# Editing a minibinder against dTDP-4-dehydrorhamnose 3,5-epimerase

A valine flanked by isoleucine and tryptophan marks a greasy loop on the target, bacterial dTDP-4-dehydrorhamnose 3,5-epimerase. A 66-residue minibinder starts with its first helix against this loop and its first strand paired with a nearby target strand. All structures and binding outcomes here are computed estimates, and none has been measured.

Target sequence: MNFVATPIPGAFLVETTAHVDARGSFSRSFCEAEFSSHGLAARFEQHSISSNREAGTVRGMHFSRPPAAETKLVRCISGAIHDVIVDLRRASPTYLQTFSVELSSTNQTALLIPVGCAHGFQTLVDDSAVLYLITPSFNPAVADGVRYDDSPWRIVWPLPVTSIAEKDLRWTDWSRRSPIDFAVGGAAQ

Starting binder: MSEEENKELRKLMKEALKELKEKGVDKPTKAINQTGPNTIDYYDRDGNKIFTYELIDGKFVLIEIR

This is the structural model for those sequences.
């Protein structure tokens, strides 16, 4: 598999190698040894699937606070999503910048998201499913978020929002929050 | 940002992507980086910056090629 650095330090696109024949394809979606050889997180304690009925569904923007801050590997396993991260690392050269990418069952690309980036997505088609691998295990005591439409990042969402959880509408404006000091050195270099 | 502002930004983004395609930049849209509230960088599949648009007076303006 190929690891492509994004402009956001520690965030990587993970591209699979497909073995294609008349039946379809086979691709390895995760390999501990390959992630370890790139100095990346190589164990993910929880694997979860989010199923989304409607195109235009938004989930996010989510992160976890130190000291148990999460790194994630996100893949679309059915349909397609517009996947977005916001760099909330105060000391980062890309603080408050965003990175967006289309993830789909067709491209099978994953986004590796370092500690200190908030994550969200919008589904592009009905019945889209997202596979999350996270480390460490989810801790609700440090689960946090920022609003998908907040002005510091001005994310351009490709569709009108059709469904979004009430909690994701209520995150405090970032301008009214104190910046958070995340662990320095980032997960992947 | 209001739904009306997001609708306008969607329209501007669609126009910018059409202009990119006319300039021979085919489908870099799988890797978009917003470097600020008014700045959009476009990257190829290999992570190389292709060009930058900046929102000036309600319009995306080409600032940089490579």
């Amino acid at each position: 598999m190929n690891f492509v650095a994004t402009p956001i330090p520690g965030a990587f696109l993970v591209e699979t190698t497909a073995h294609v024949d008349a039946r379809g394809s086979f691709s390895r979606s995760f390999c501990e040894a390959e992630f370890s050889s790139h100095g990346l997180a190589a164990r993910f304690e929880q694997h979860s699937i989010s199923s989304n009925r409607e195109a235009g569904t938004v989930r996010g923007m989510h992160f976890s606070r130190p000291p148990a801050a999460e790194t994630k590997l996100v893949r679309c396993i059915s349909g397609a999503i517009h996947d977005v991260i916001v760099d909330l690392r105060r000391a980062s050269p890309t603080y408050l910048q965003t990175f967006s990418v289309e993830l789909s069952s067709t491209n099978q690309t994953a986004l590796l998201i370092p500690v200190g980036c908030a994550h969200g997505f919008q589904t592009l088609v009905d019945d889209s499913a997202v596979l999350y691998l996270i480390t460490p295990s989810f801790n609700p005591a440090v689960a946090d978020g920022v609003r998908y439409d907040d002005s510091p990042w001005r994310i351009v969402w490709p569709l009108p929002v059709t469904s979004i959880a009430e909690k994701d509408l209520r995150w405090t404006d970032w301008s009214r929050r104190s910046p958070i000091d995340f662990a320095v050195g980032g997960a992947a270099q | 940002m209001s739904e009306e502002e997001n609708k306008e930004l969607r329209k501007l983004m669609k126009e910018a992507l059409k202009e990119l395609k006319e300039k021979g930049v085919d489908k870099p849209t799988k890797a978009i980086n917003q470097t600020g509230p008014n700045t959009i960088d476009y990257y190829d599949r290999d992570g190389n910056k292709i060009f930058t648009y900046e929102l000036i007076d309600g319009k995306f303006v080409l600032i940089e090629i490579r």

That valine is target V156, initially covered by binder L9 and M13. Binder I32 and Q34 form backbone hydrogen bonds with target S100 and T98, respectively. Each variant is compared with the parent sequence, the best design so far. Edits always refer to the binder.

Variant 1. R10F with Q34D gives a predicted loss, and the edits are dropped. In the parent, helix residue R10 rests on target W157 through P160, while strand residue Q34 bonds to T98 and the R154 backbone. The variant cannot be placed reliably. Aspartate may be too short to replace glutamine, but either edit could be responsible.

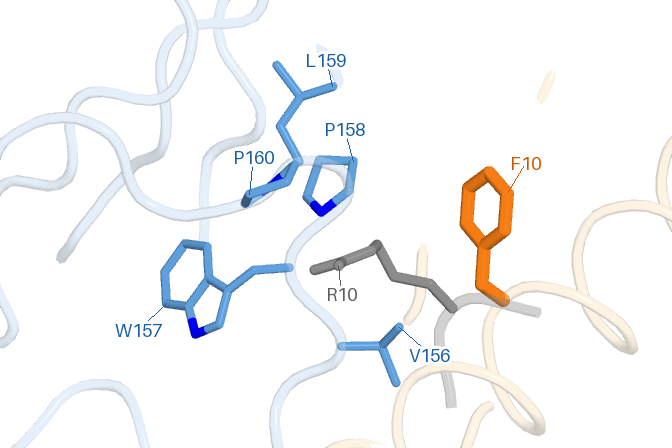
R10F, laid onto the earlier pose beside target V156 through P160, with the old side chain gray, the new one orange and target residues blue. Throughout, dashed lines are the polar contacts of just the one model drawn; the text counts only contacts that most of the models share.

Variant 2. L9S with R10Q is expected to hurt. Both original helix side chains lie against the target loop, with L9 covering R154 and V156. Smaller polar replacements plausibly offer that surface too little cover. No dependable pose emerges, and the parent stays.

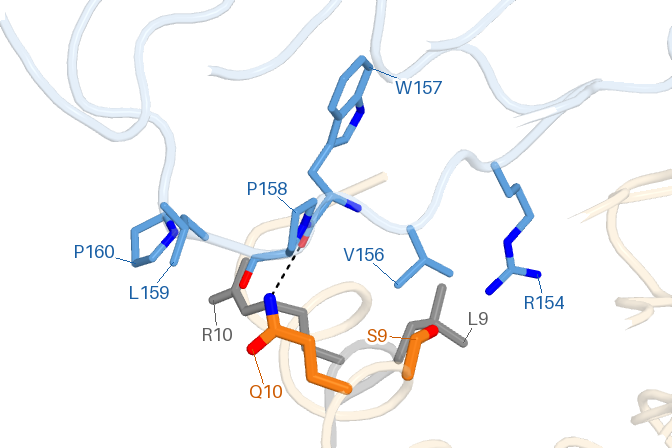
L9S and R10Q near target R154 and V156 through P160.

Variant 3. With N6V and Q34T, predicted affinity is lower, so neither is kept. Helix residue N6 only grazes target I155 through W157, whereas Q34 is well connected. Threonine's shorter reach is a possible cause, though the uncertain pose leaves this open.

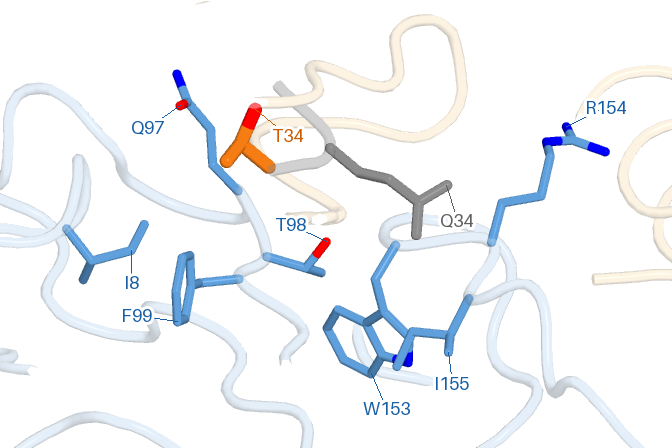
Q34T, laid onto the earlier pose near target T98, W153 and R154.

Variant 4. L9W with D46T is expected to be a weaker binder and is set aside. Loop residue D46 hardly meets target V4, so suspicion falls on the bulky tryptophan, which may not fit where leucine meets R154 and V156. No reliable complex is available to check this.

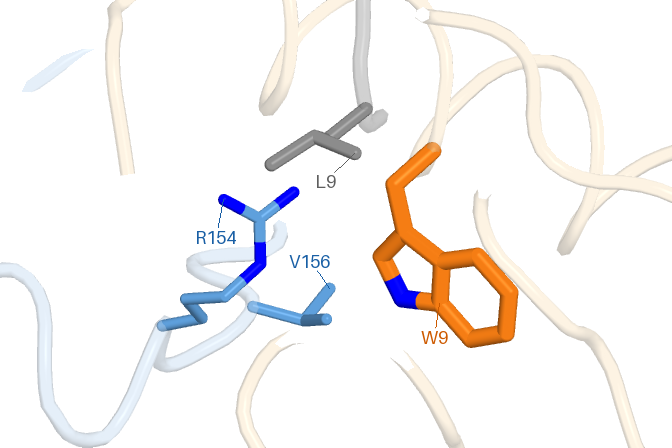
L9W beside target R154 and V156.

Variant 5. Q34V with P37Y is predicted to be damaging, leaving the parent unchanged. Both original residues hydrogen-bond with target R154, and loop residue P37 also leans against it. Valine has no polar side chain, and replacing proline may loosen the loop, but the binder's placement is too uncertain to tell.

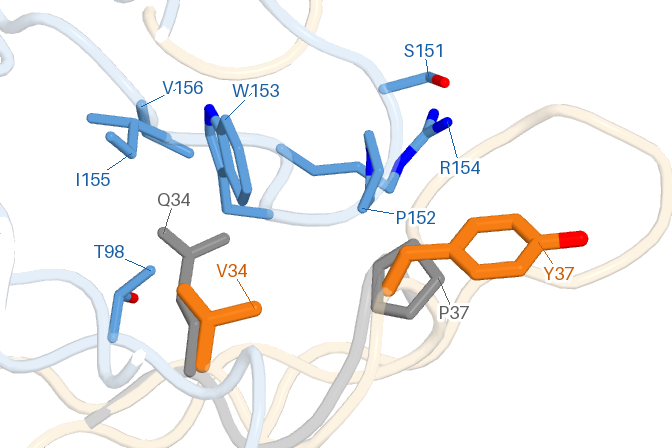
Q34V and P37Y near target T98 and S151 through V156.

Variant 6. L9R with K30F brings a large predicted gain, and both enter the parent sequence. K30 only skims the target, whereas F30, on the first strand, settles against L13, V101 and T109, a largely nonpolar patch that should suit an aromatic ring. R9 still covers V156, although it brings positive charge near target R154. Binder E5 gains a salt bridge to R154, perhaps offsetting that repulsion. The new packing is an appealing explanation, but the edits are not tested separately.

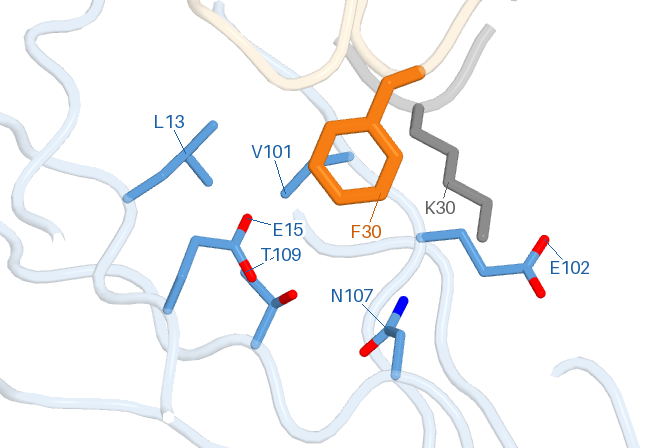
K30F beside target L13, V101 and T109.

Variant 7. E3A with N6L is predicted to be tolerated, with essentially no change, and is not adopted. Helix residue E3 has little contact to give up. L6 trades asparagine's hydrogen bond to the target W157 backbone for packing on Y148 and D149, while binder R10 loses its own bond to W157 and gains contact with P160. These exchanges may roughly cancel.

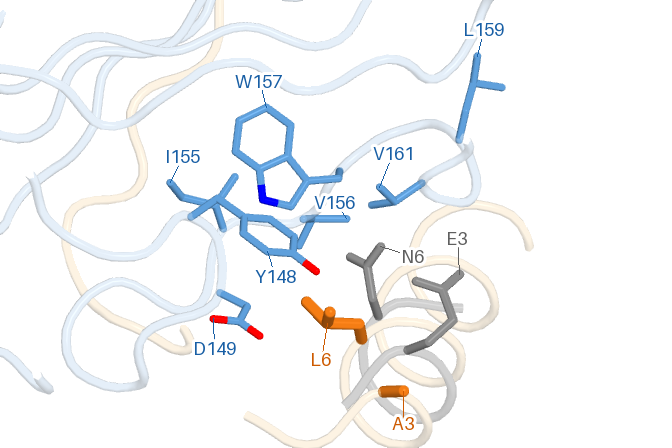
N6L and E3A, with target Y148, D149 and W157 among the residues drawn.

Variant 8. T35Q with Y43F produces a large predicted loss, and the parent is retained. Q35 touches target Q97 as threonine does, but F43, on the second strand, largely loses tyrosine's contact with P7. Binder N33 also loses a hydrogen bond to Q97, and R10 leaves V156. Either conservative-looking edit could be disturbing the fit.

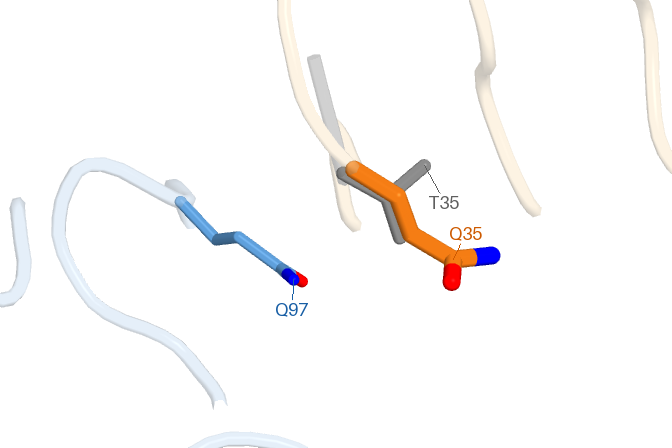
T35Q beside target Q97.

Variant 9. I32E is expected to help and is carried forward. The backbone pairing with target S100 is unchanged. Elsewhere, binder N6 gains packing on W157, and binder R45 bonds to the N107 backbone. Glutamate makes no new contact itself, so the reason for the benefit is unclear.

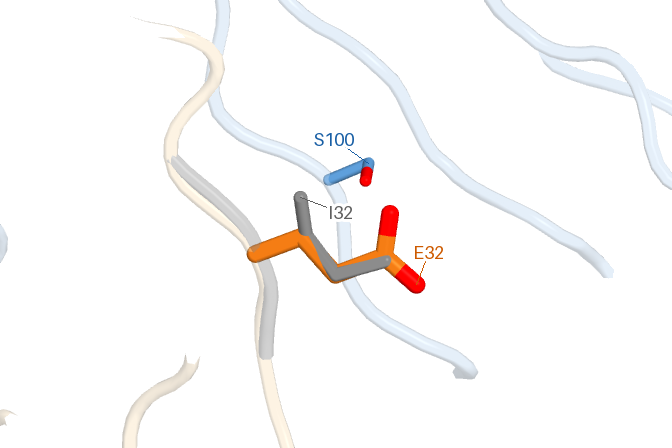
I32E beside target S100.

Variant 10. Predicted affinity is higher with Y43W and F51Y, and both join the parent. W43 lies against target P7 as tyrosine does, and its broader face may cover the proline ring better. Position 51, on the third strand, has no lasting target contact either way, and R45's bond to N107 disappears. The contacts do not settle which edit helps.

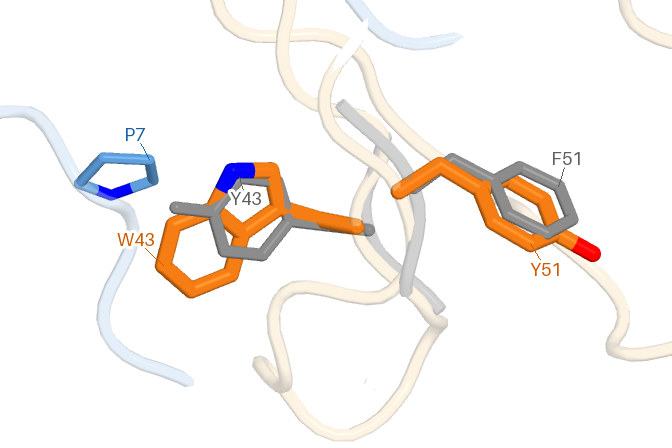
Y43W and F51Y, with target P7.

Variant 11. F30P is predicted to be severely damaging and is rejected. It removes the ring resting on target L13, V101 and T109, and no credible pose remains. Proline also lacks a backbone NH and fits strands poorly, so lost packing and strand distortion may both contribute.

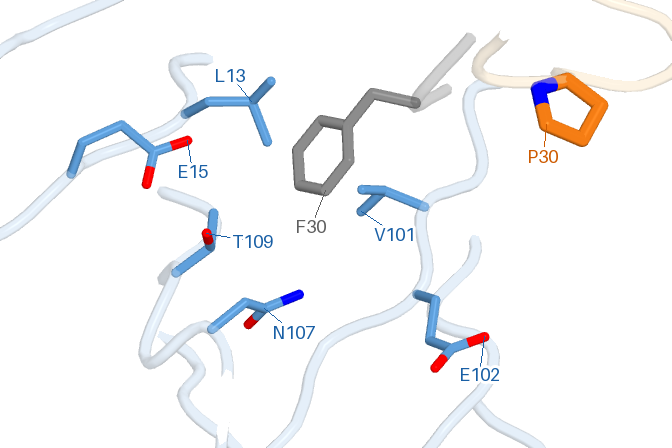
F30P, laid onto the earlier pose near target L13, V101 and T109.

Variant 12. T35H is expected to be a much weaker binder, so threonine stays. Histidine fails to keep the contact with target Q97, and the binder shifts: F30 leaves L13 and pairs its backbone with S100, while N6 loses its packing on W157. The compact, strand-favoring threonine may help hold the pairing in register.

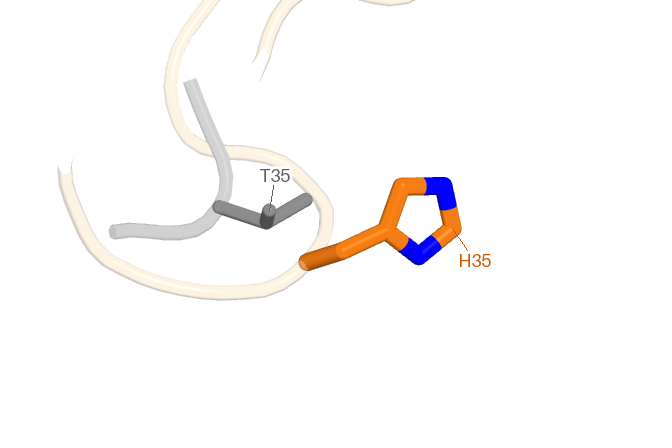
T35H, with the old binder laid onto the new pose and no target residue close enough to draw.

Variant 13. R9K with E32D lowers predicted affinity sharply, and neither is kept. K9 still touches target V156, but D32 loses the backbone pairing with S100 and merely brushes Q97, T98 and W153. The binder moves, taking F30 off L13. Both charges are preserved, so shape or aspartate's poor fit in strands is a likelier cause.

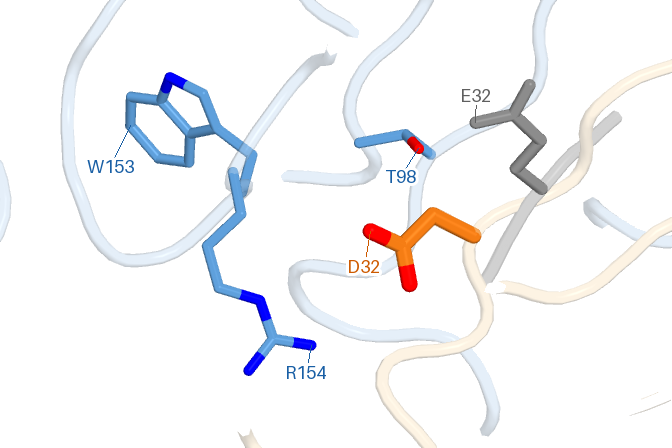
E32D near target T98, W153 and R154, with the old binder laid onto the new pose.

Variant 14. R10Y with F60Y is predicted to be advantageous and becomes the parent. Tyrosine gives up arginine's hydrogen bonds to the target W157 and P158 backbones but keeps packing on V156 and P158, and binder N6 gains contact with V156. Position 60, on the fourth strand, stays clear of the target. A ring may suit this greasy loop, which would point to Q34D as the trouble in variant 1, although neither variant isolates position 10.

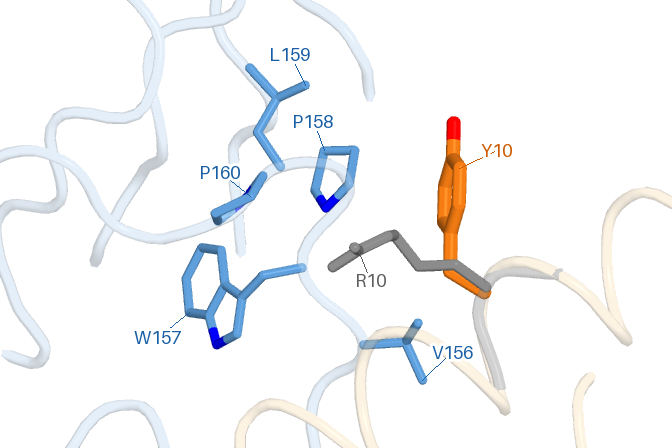
R10Y beside target V156 through P160.

Variant 15. N6V with Q34L is expected to hurt badly and is discarded. The parent's N6 bonds to the target W157 backbone, and Q34 to the W153 and R154 backbones. Neither replacement side chain can hydrogen-bond, and the model finds no trustworthy pose. Since N6L is tolerated in variant 7, Q34L is the stronger suspect.

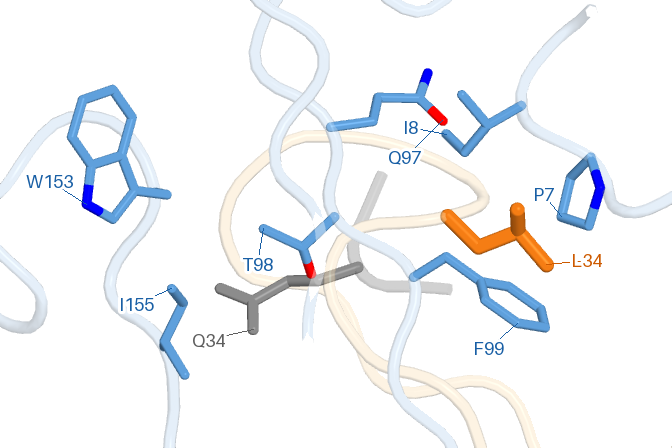
Q34L, laid onto the earlier pose near target T98, W153 and I155.

Variant 16. N6H with G47A gives a large predicted loss, and the parent stands. H6 keeps the bond to the target W157 backbone but loses the packing on V156 and W157. In the binder loop, A47 loses glycine's faint contact with V4 and A5. The pose shifts, and binder M1 lets go of D149, R154 and V156. A bulkier residue at 6 or a stiffer loop at 47 could explain this.

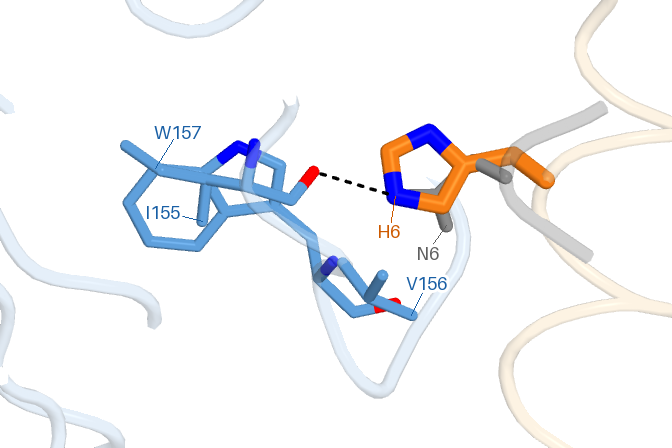
N6H beside target I155, V156 and W157.

The best design is variant 14, carrying L9R, R10Y, K30F, I32E, Y43W, F51Y and F60Y. Its modelled interface is confident, and it is expected to be a much stronger binder than the starting design.

Final binder: MSEEENKERYKLMKEALKELKEKGVDKPTFAENQTGPNTIDYWDRDGNKIYTYELIDGKYVLIEIR

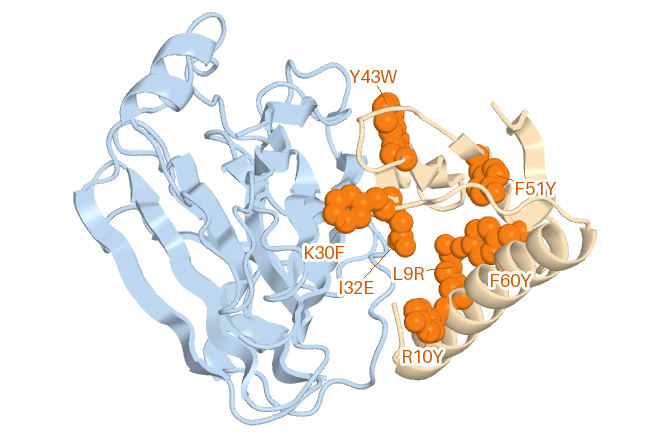
The final complex, with the target pale blue, the binder pale orange and side chains that differ from the start as orange spheres.

The predictions favor a binder that pairs a strand with target T98 and S100 while covering the V156 loop with a helix. On that strand, they favor phenylalanine at 30 for the L13, V101 and T109 patch, glutamate at 32, glutamine at 34 to reach the loop backbone, and compact threonine at 35. On the helix, they favor long or aromatic side chains around V156, as in R9, Y10 and M13, with N6 bonding to W157 and E5 countering R154. Binder W43 covers target P7, and binder R45 forms a salt bridge with target E15 in the final model.

The clearest edits to avoid are proline at 30 and histidine at 35, each predicted to be damaging alone. Replacing Q34, shrinking the side chains at 9 and 10, and putting aspartate at 32 also accompany predicted losses, though always in paired edits.